# Binding beside a phenylalanine on glutamate dehydrogenase

A phenylalanine sits on a helix near the start of this glutamate dehydrogenase fragment, next to the open edge of a β-strand. A 67-residue minibinder is designed to lay its own strand along that edge and cover the helix. Every structure and outcome here comes from a prediction model, and none has been measured.

The target sequence: MSAKTDPTQLSSFLSYVTPSPTSPWGTYLSQVDRVIPYLGHLGKWAETLKRPKRALIVDVPIEMDDGSVRHFEGFRVQHNLSRGPGKGGVRYHPDVTLEEVMALSAWMTVKCAAVNLPYGGAKGGIRVDPKQLSQKELEKMTRRYTSEIGIIIGPQRDIPAPDVNTNGQIMAG

The starting binder: MKIIVTDDVIELRSEDDYVLRVIRNKRRRAYLFEFSDEFLKNRKKYEKAVKEFDKKLVEYFGDVFDD

All mutations are in the binder, and each mutant is built on and compared with the best design so far.

## The binder's sheet and helices

What does R13Y do on the binder's second strand, where Arg13 has no lasting contact with the target? Predicted affinity is lower. The tyrosine finds no steady partner either, and the binder shifts position, for reasons the contacts do not reveal.

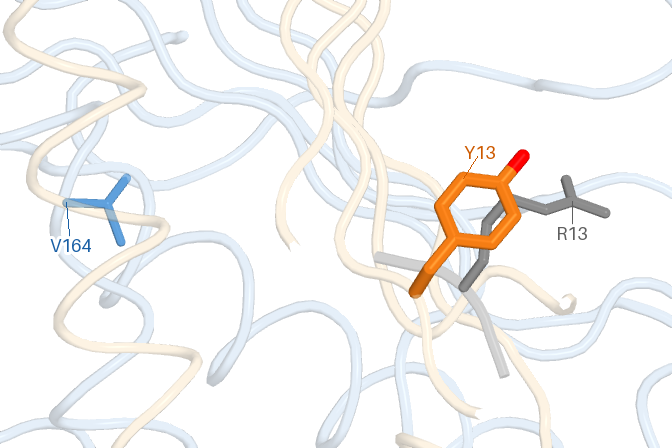
R13Y near the target's Val164, with the old side chain in gray, the new one in orange and the target's residues in blue. Dashes in these pictures mark polar contacts in a single prediction; the text goes by what most predictions agree on, which may be fewer bonds.

How does L40N/D54Y fare? Leu40, on the binder's first helix, meets the target's Arg51, while Asp54, on the second, rests against the target's Ser11 and Leu14. The calculation favors the pair, and both are kept. In a shifted pose, Asn40 hydrogen-bonds to the backbone of the target's Pro52, and Tyr54 extends its reach to the target's Leu10. A ring plausibly suits those leucines better than a charge, though either mutation could be responsible.

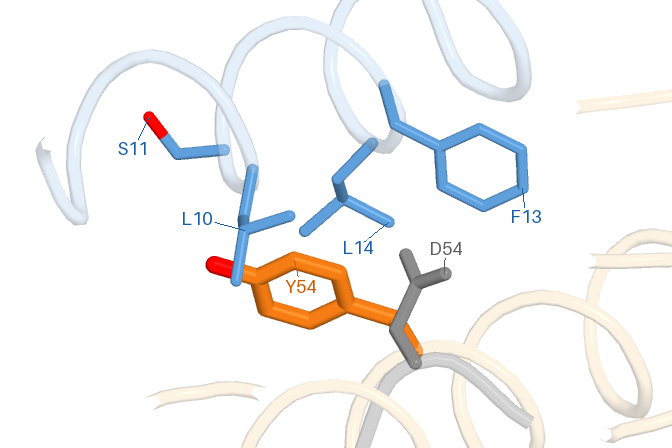
D54Y with the target's Leu10, Ser11, Phe13 and Leu14.

What about F35W? Phe35 ends the binder's pairing strand, touching the target's Phe13, Tyr16 and Pro52. Predicted affinity hardly moves, so phenylalanine stays. Tryptophan also reaches the target's Lys53, Arg54 and Ala55, but losses elsewhere may offset that.

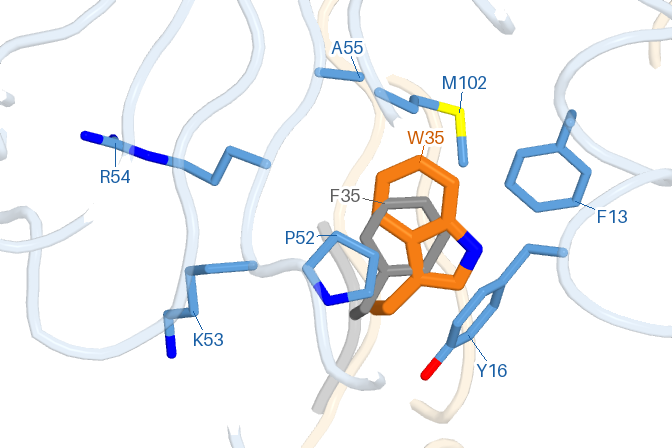
F35W among the target's Phe13, Tyr16 and Pro52 through Ala55.

What happens with E34S/R43M/Y54K? The binder's Glu34 only grazes the target here, its Arg43 hydrogen-bonds to the backbone of the target's Tyr16 and Val17, and its Tyr54 covers the leucine patch. By the model, binding is about as likely as before, and nothing is kept. Met43 leans on the target's Tyr16, while Lys54 retains only Leu14 of that patch. Gains and losses could be cancelling.

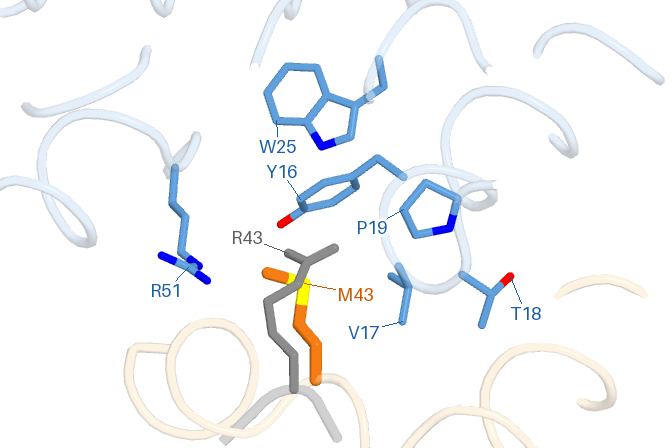
R43M near the target's Tyr16, Val17 and Arg51.

## The paired strands

What does Y31V do to the pairing strand? The binder's Tyr31 touches the target's Thr5, Leu10 and Ile57, and bonds backbone to backbone with the last. Predicted affinity is higher, and valine is carried forward. It keeps the backbone bond but gives up the side-chain contacts, while the binder's Phe65 reaches the target's Ile57 and its Tyr54 reaches the target's Phe13. The smaller side chain may let its neighbors settle closer.

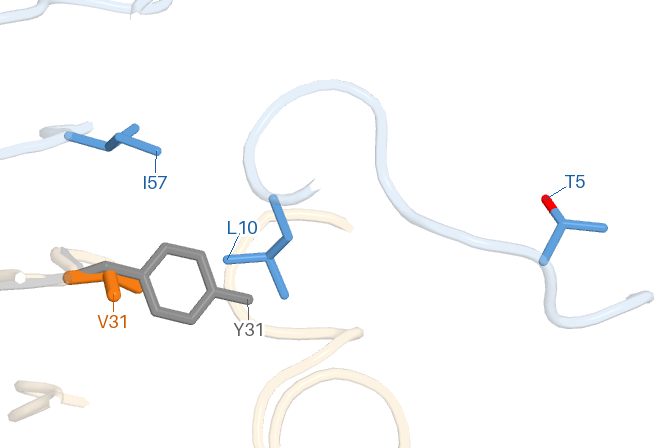
Y31V with the target's Thr5, Leu10 and Ile57.

How does the model treat V31I/F35S/F39K/L57I? The binder's Val31 pairs with the target strand, Phe35 nestles by the target's Phe13, Tyr16 and Met102, Phe39 touches the target's Val17, and Leu57 meets the target's Leu10 and Phe13. The mutant is strongly disfavored, and the model cannot place it reliably. Losing two aromatic rings together is a plausible cause, but no mutation is isolated.

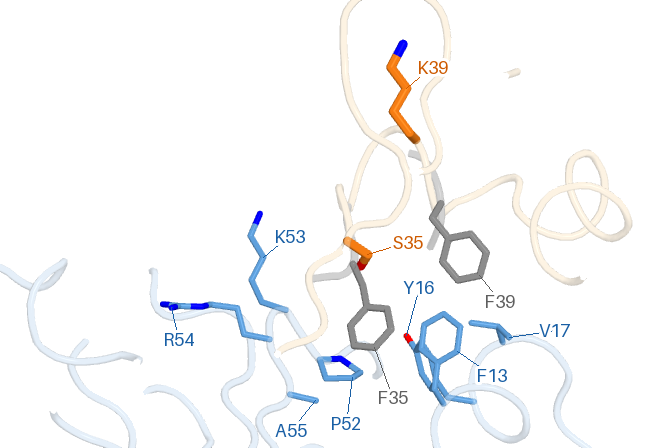
F35S and F39K laid onto the earlier pose, near the target's Phe13, Tyr16 and Val17.

And A30P/N40T? The binder's Ala30 sits against the target's Val58 and Ile152, and its Asn40 hydrogen-bonds to the target's Tyr16. This mutant is much less likely to bind, by the model, and has no trustworthy pose. Proline lacks a backbone NH and tends to distort strands, though threonine may also fail to replace asparagine's bonding.

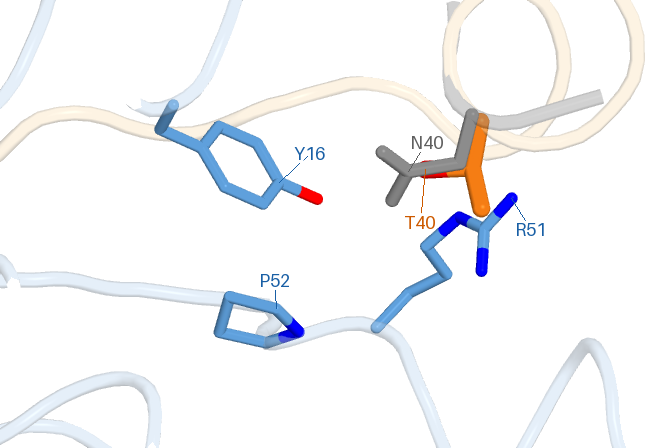
N40T laid onto the earlier pose, by the target's Tyr16, Arg51 and Pro52.

Where does N25R/E34A/F35W/F61Y lead? The binder's Asn25 and Phe61 brush the target's Ile152 and Leu10, respectively. Its Glu34 now forms a salt bridge with the target's Arg54, and its Phe35 bonds to the backbone of the target's Lys53. Predicted affinity falls sharply. Arg25 gains contact with the target's Ile152, but the salt bridge and that backbone bond both vanish. F35W alone was neutral earlier, which points toward the other mutations or the combination.

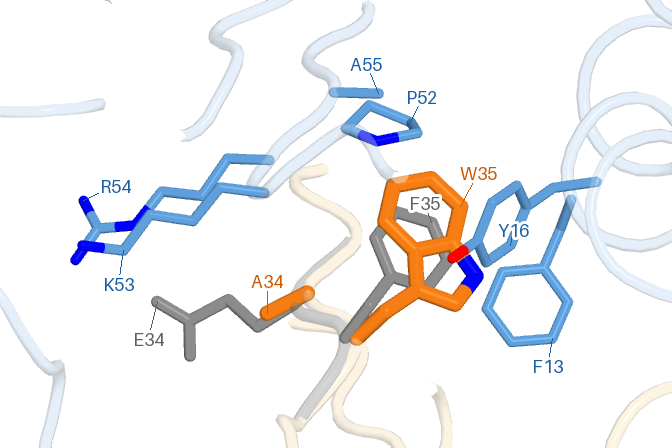
F35W and E34A by the target's Phe13, Lys53 and Arg54, with the old binder laid onto the new pose.

Does A30G matter, removing just the methyl group that touches the target's Val58 and Ile152? The calculation disfavors it. Glycine makes only glancing contact, and the binder's neighboring Arg29 loses its backbone bond to the target's Asp59. Alanine probably both fills a small space and steadies the strand.

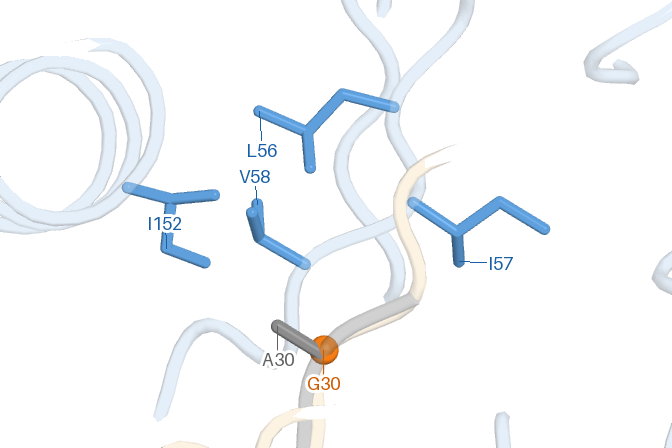
A30G with the target's Leu56, Ile57, Val58 and Ile152.

## Around the target's Phe13

What does Y54K do alone? The binder's Tyr54 currently spans the target's Leu10, Phe13 and Leu14. Predicted affinity drops. Lysine reaches along the target helix to Val17 and hydrogen-bonds to Thr18, but abandons Leu10 and Phe13. The ring seems the better cover here. The earlier, neutral mutant containing Y54K had other mutations and a different parent, which may have hidden the cost.

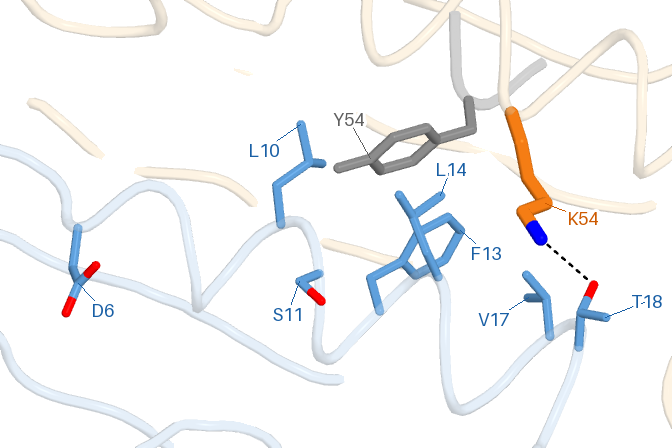
Y54K along the target helix, with Leu10, Phe13, Leu14, Val17 and Thr18.

What comes of R29D/F53S/E59D? The binder's Arg29 forms a salt bridge and a backbone bond with the target's Asp59, its Phe53 touches the target's Phe13, and its Glu59 has no regular partner. By the model, binding becomes less likely. Asp29 gains a salt bridge to the target's Lys4 but puts a negative charge beside the target's Asp59, and Ser53 loses the target's Phe13. Either could explain the decline.

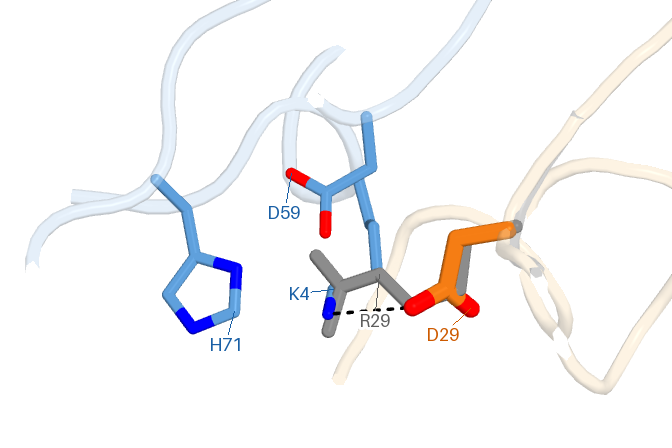
R29D with the target's Lys4, Asp59 and His71.

How about F35Y/Y54W, which enlarges two binder rings that both touch the target's Phe13? The calculation disfavors it heavily. The binder shifts and neither ring holds that contact: Tyr35 lies against the target's Pro52, and Trp54 moves to the target's Tyr16 and Val17. The extra bulk or the new hydroxyl may not fit the original arrangement.

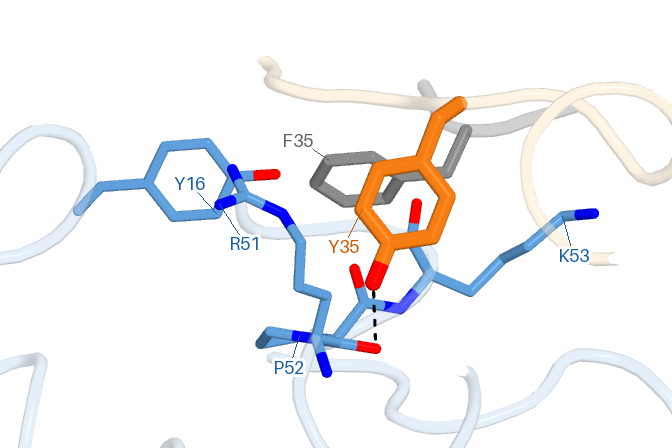
F35Y by the target's Tyr16, Arg51, Pro52 and Lys53, with the old binder laid onto the new pose.

What is the effect of L20I/F35W/R43V/V58I? The binder's Leu20 and Val58 skim the target helix, and its Phe35 lies against the target's Phe13. Its Arg43 hydrogen-bonds to the target's Tyr16 but sits near the like-charged Arg51. Predicted affinity is essentially unchanged, and the mutant is set aside. Ile20 and Ile58 now meet the target's Phe13 and Leu10, respectively, Trp35 spreads out as before, and Val43 touches the target's Val17 and Arg51. Added contact brings no net benefit.

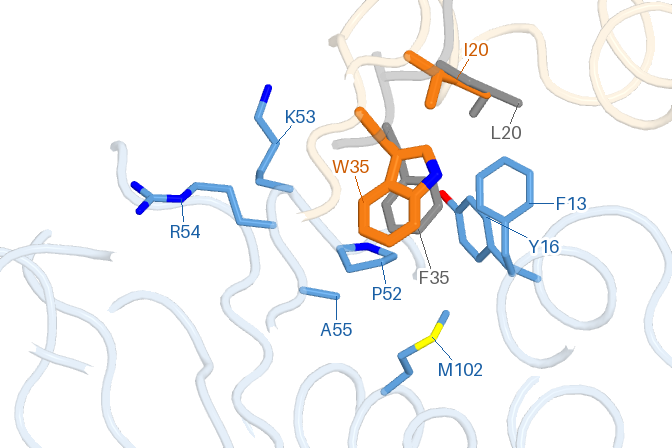
F35W and L20I around the target's Phe13, Tyr16 and Met102.

What follows from V50A/F53V/D67N? The binder's Val50 touches the target's Val17, its Phe53 touches the target's Phe13, and its terminal Asp67 is unengaged. The model finds binding more likely, and all three are kept. Both smaller side chains retain their partners, Asn67 hydrogen-bonds to the target's Ser2, and the binder's Leu20 closes on the target's Phe13. A slimmer helix face may seat better, although the tail could also contribute.

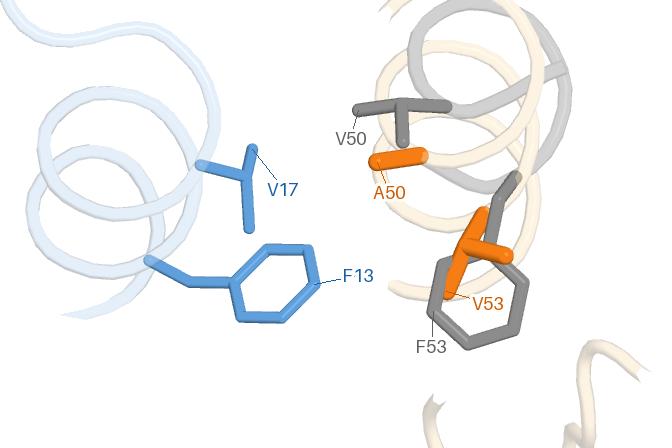
V50A and F53V facing the target's Phe13 and Val17.

## The binder's tail and the target's Tyr16

How does V31H/L57I/F65W/D66T turn out? The binder's Val31 pairs with the target's Ile57, and its Leu57 meets the target's Leu10 and Phe13. In the tail, Phe65 touches the target's Thr5, Ile57 and Val58, while Asp66 brushes the target's N-terminus. Predicted affinity is far lower. The pose shifts, the new isoleucine loses the target's Phe13, and Trp65 slides toward the target's Asp59. Crowding between His31 and Trp65 is one possible explanation.

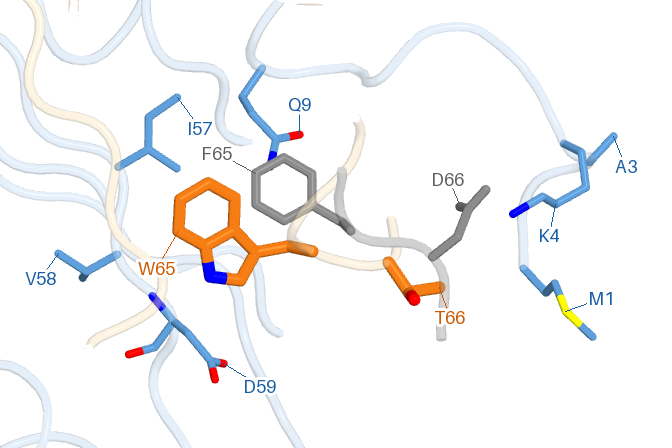
F65W and D66T near the target's Lys4, Ile57, Val58 and Asp59.

What does the calculation make of L20A/F35T? Both original binder residues touch the target's Phe13, and Phe35 also meets the target's Tyr16 and Met102. It shows no real preference, so neither is adopted. Ala20 loses contact, but Thr35 keeps the strand pairing and hydrogen-bonds to the target's Tyr16 and the backbone of Pro52. Polar bonds apparently can stand in for the ring.

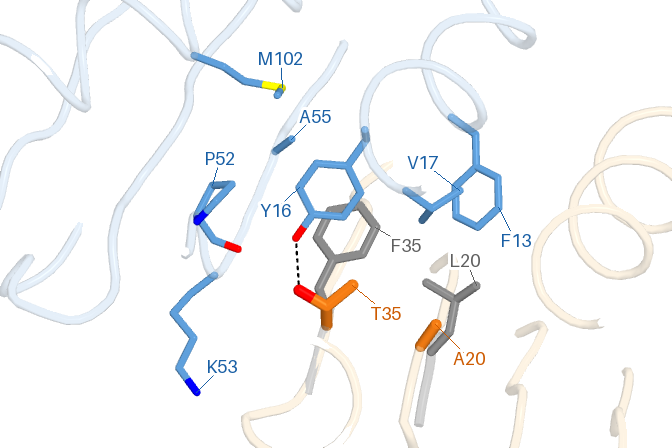
F35T and L20A near the target's Phe13, Tyr16 and Pro52.

What about S14D/L20I/R24V/R43V? The binder's Ser14 and Arg24 make no sustained contact, its Leu20 touches the target's Phe13, and its Arg43 still bonds to the target's Tyr16 close to Arg51. The calculation favors this set, and it is carried forward. Ile20 keeps its partner, Asp14 and Val24 remain unengaged, and Val43 rests on the target's Arg51 without repelling it. That relief may help, but L20I and R43V also appeared in a neutral mutant, so context or the other mutations probably matter.

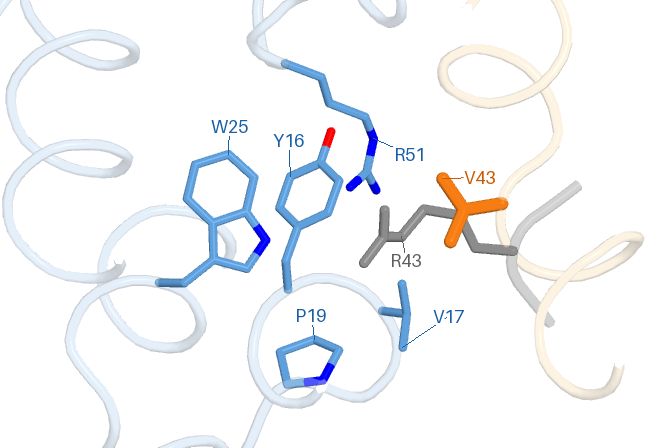
R43V with the target's Tyr16, Val17 and Arg51.

What happens with F33Y/F65I? The binder's Phe33 lies among the target's Phe13, Ala55 and Leu98, and its Phe65 touches the target's Lys4 and Ile57. By the model, binding is far less likely. Tyr33 keeps the same neighbors, but Ile65 disengages, the pose shifts, and the binder's Arg29 unpairs from the target's Asp59. A hydroxyl in a greasy pocket, a loosened tail, or both could be to blame.

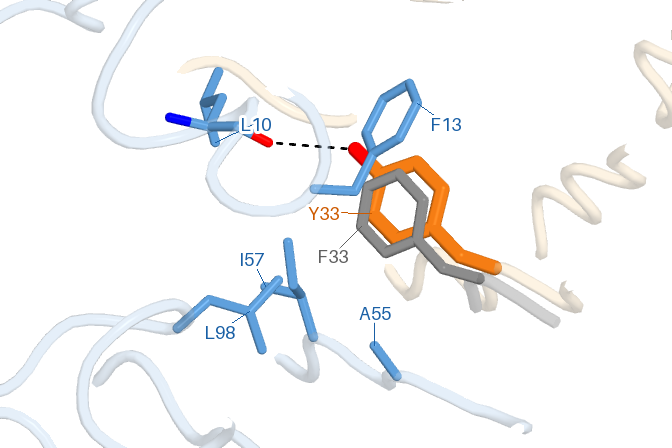
F33Y among the target's Leu10, Phe13, Ala55, Ile57 and Leu98.

And N40F/E47D? The binder's Asn40 hydrogen-bonds to the target's Tyr16 and the backbones of Arg51 and Pro52, while its Glu47 touches the target's Thr18. Predicted affinity drops steeply. Phe40 touches the same residues but keeps only the backbone bond to the target's Arg51, and the shorter Asp47 scarcely reaches the target. The lost hydrogen bonds are a likely cause, though not an isolated one.

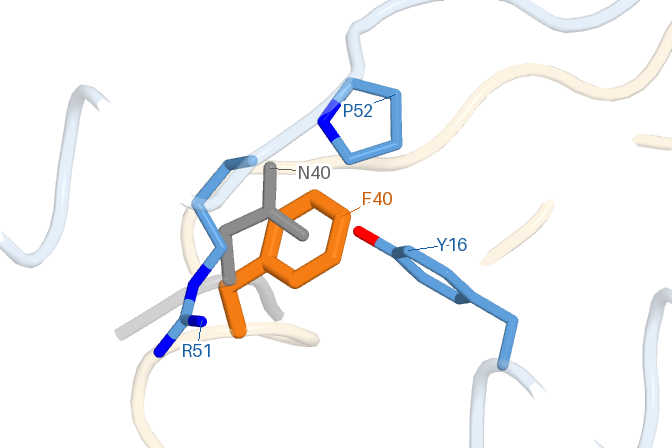
N40F with the target's Tyr16, Arg51 and Pro52.

## What the target wants

The best design overall combines L40N/D54Y, Y31V, V50A/F53V/D67N and S14D/L20I/R24V/R43V. Its predicted affinity is far higher than the starting binder's, and its interface is modelled with confidence.

Its sequence: MKIIVTDDVIELRDEDDYVIRVIVNKRRRAVLFEFSDEFNKNVKKYEKAAKEVYKKLVEYFGDVFDN

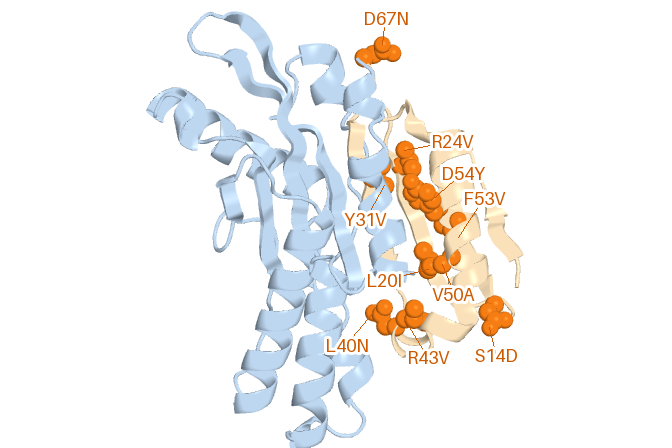
The final complex, with the target in pale blue, the binder in pale orange and side chains that differ from the start as orange spheres.

The predictions favor an unbroken binder strand, with positions 29, 31, 33 and 35 bonded to the backbones of the target's Asp59, Ile57, Ala55 and Lys53. Single mutations support alanine over glycine at binder position 30 and valine over tyrosine at 31. The binder's Arg29 and Glu34 complement the target's Asp59 and Arg54.

They also favor nonpolar cover for the target's Phe13 and nearby leucines, supplied by the binder's Ile20, Phe33, Phe35, Val53, Tyr54 and Leu57. Binder position 54 does better with tyrosine than lysine, while 35 accepts tryptophan and, alongside L20A, threonine. On evidence from combined mutations, the model prefers a hydrogen-bonding asparagine at binder position 40, small nonpolar residues at 43, 50 and 53, and phenylalanine at 65.

The predictions argue against glycine or proline at binder position 30 and, more tentatively, against tyrosine at 33 or 35 and like charges facing each other. Extra bulk that merely touches more of the target is no reliable route to higher predicted affinity.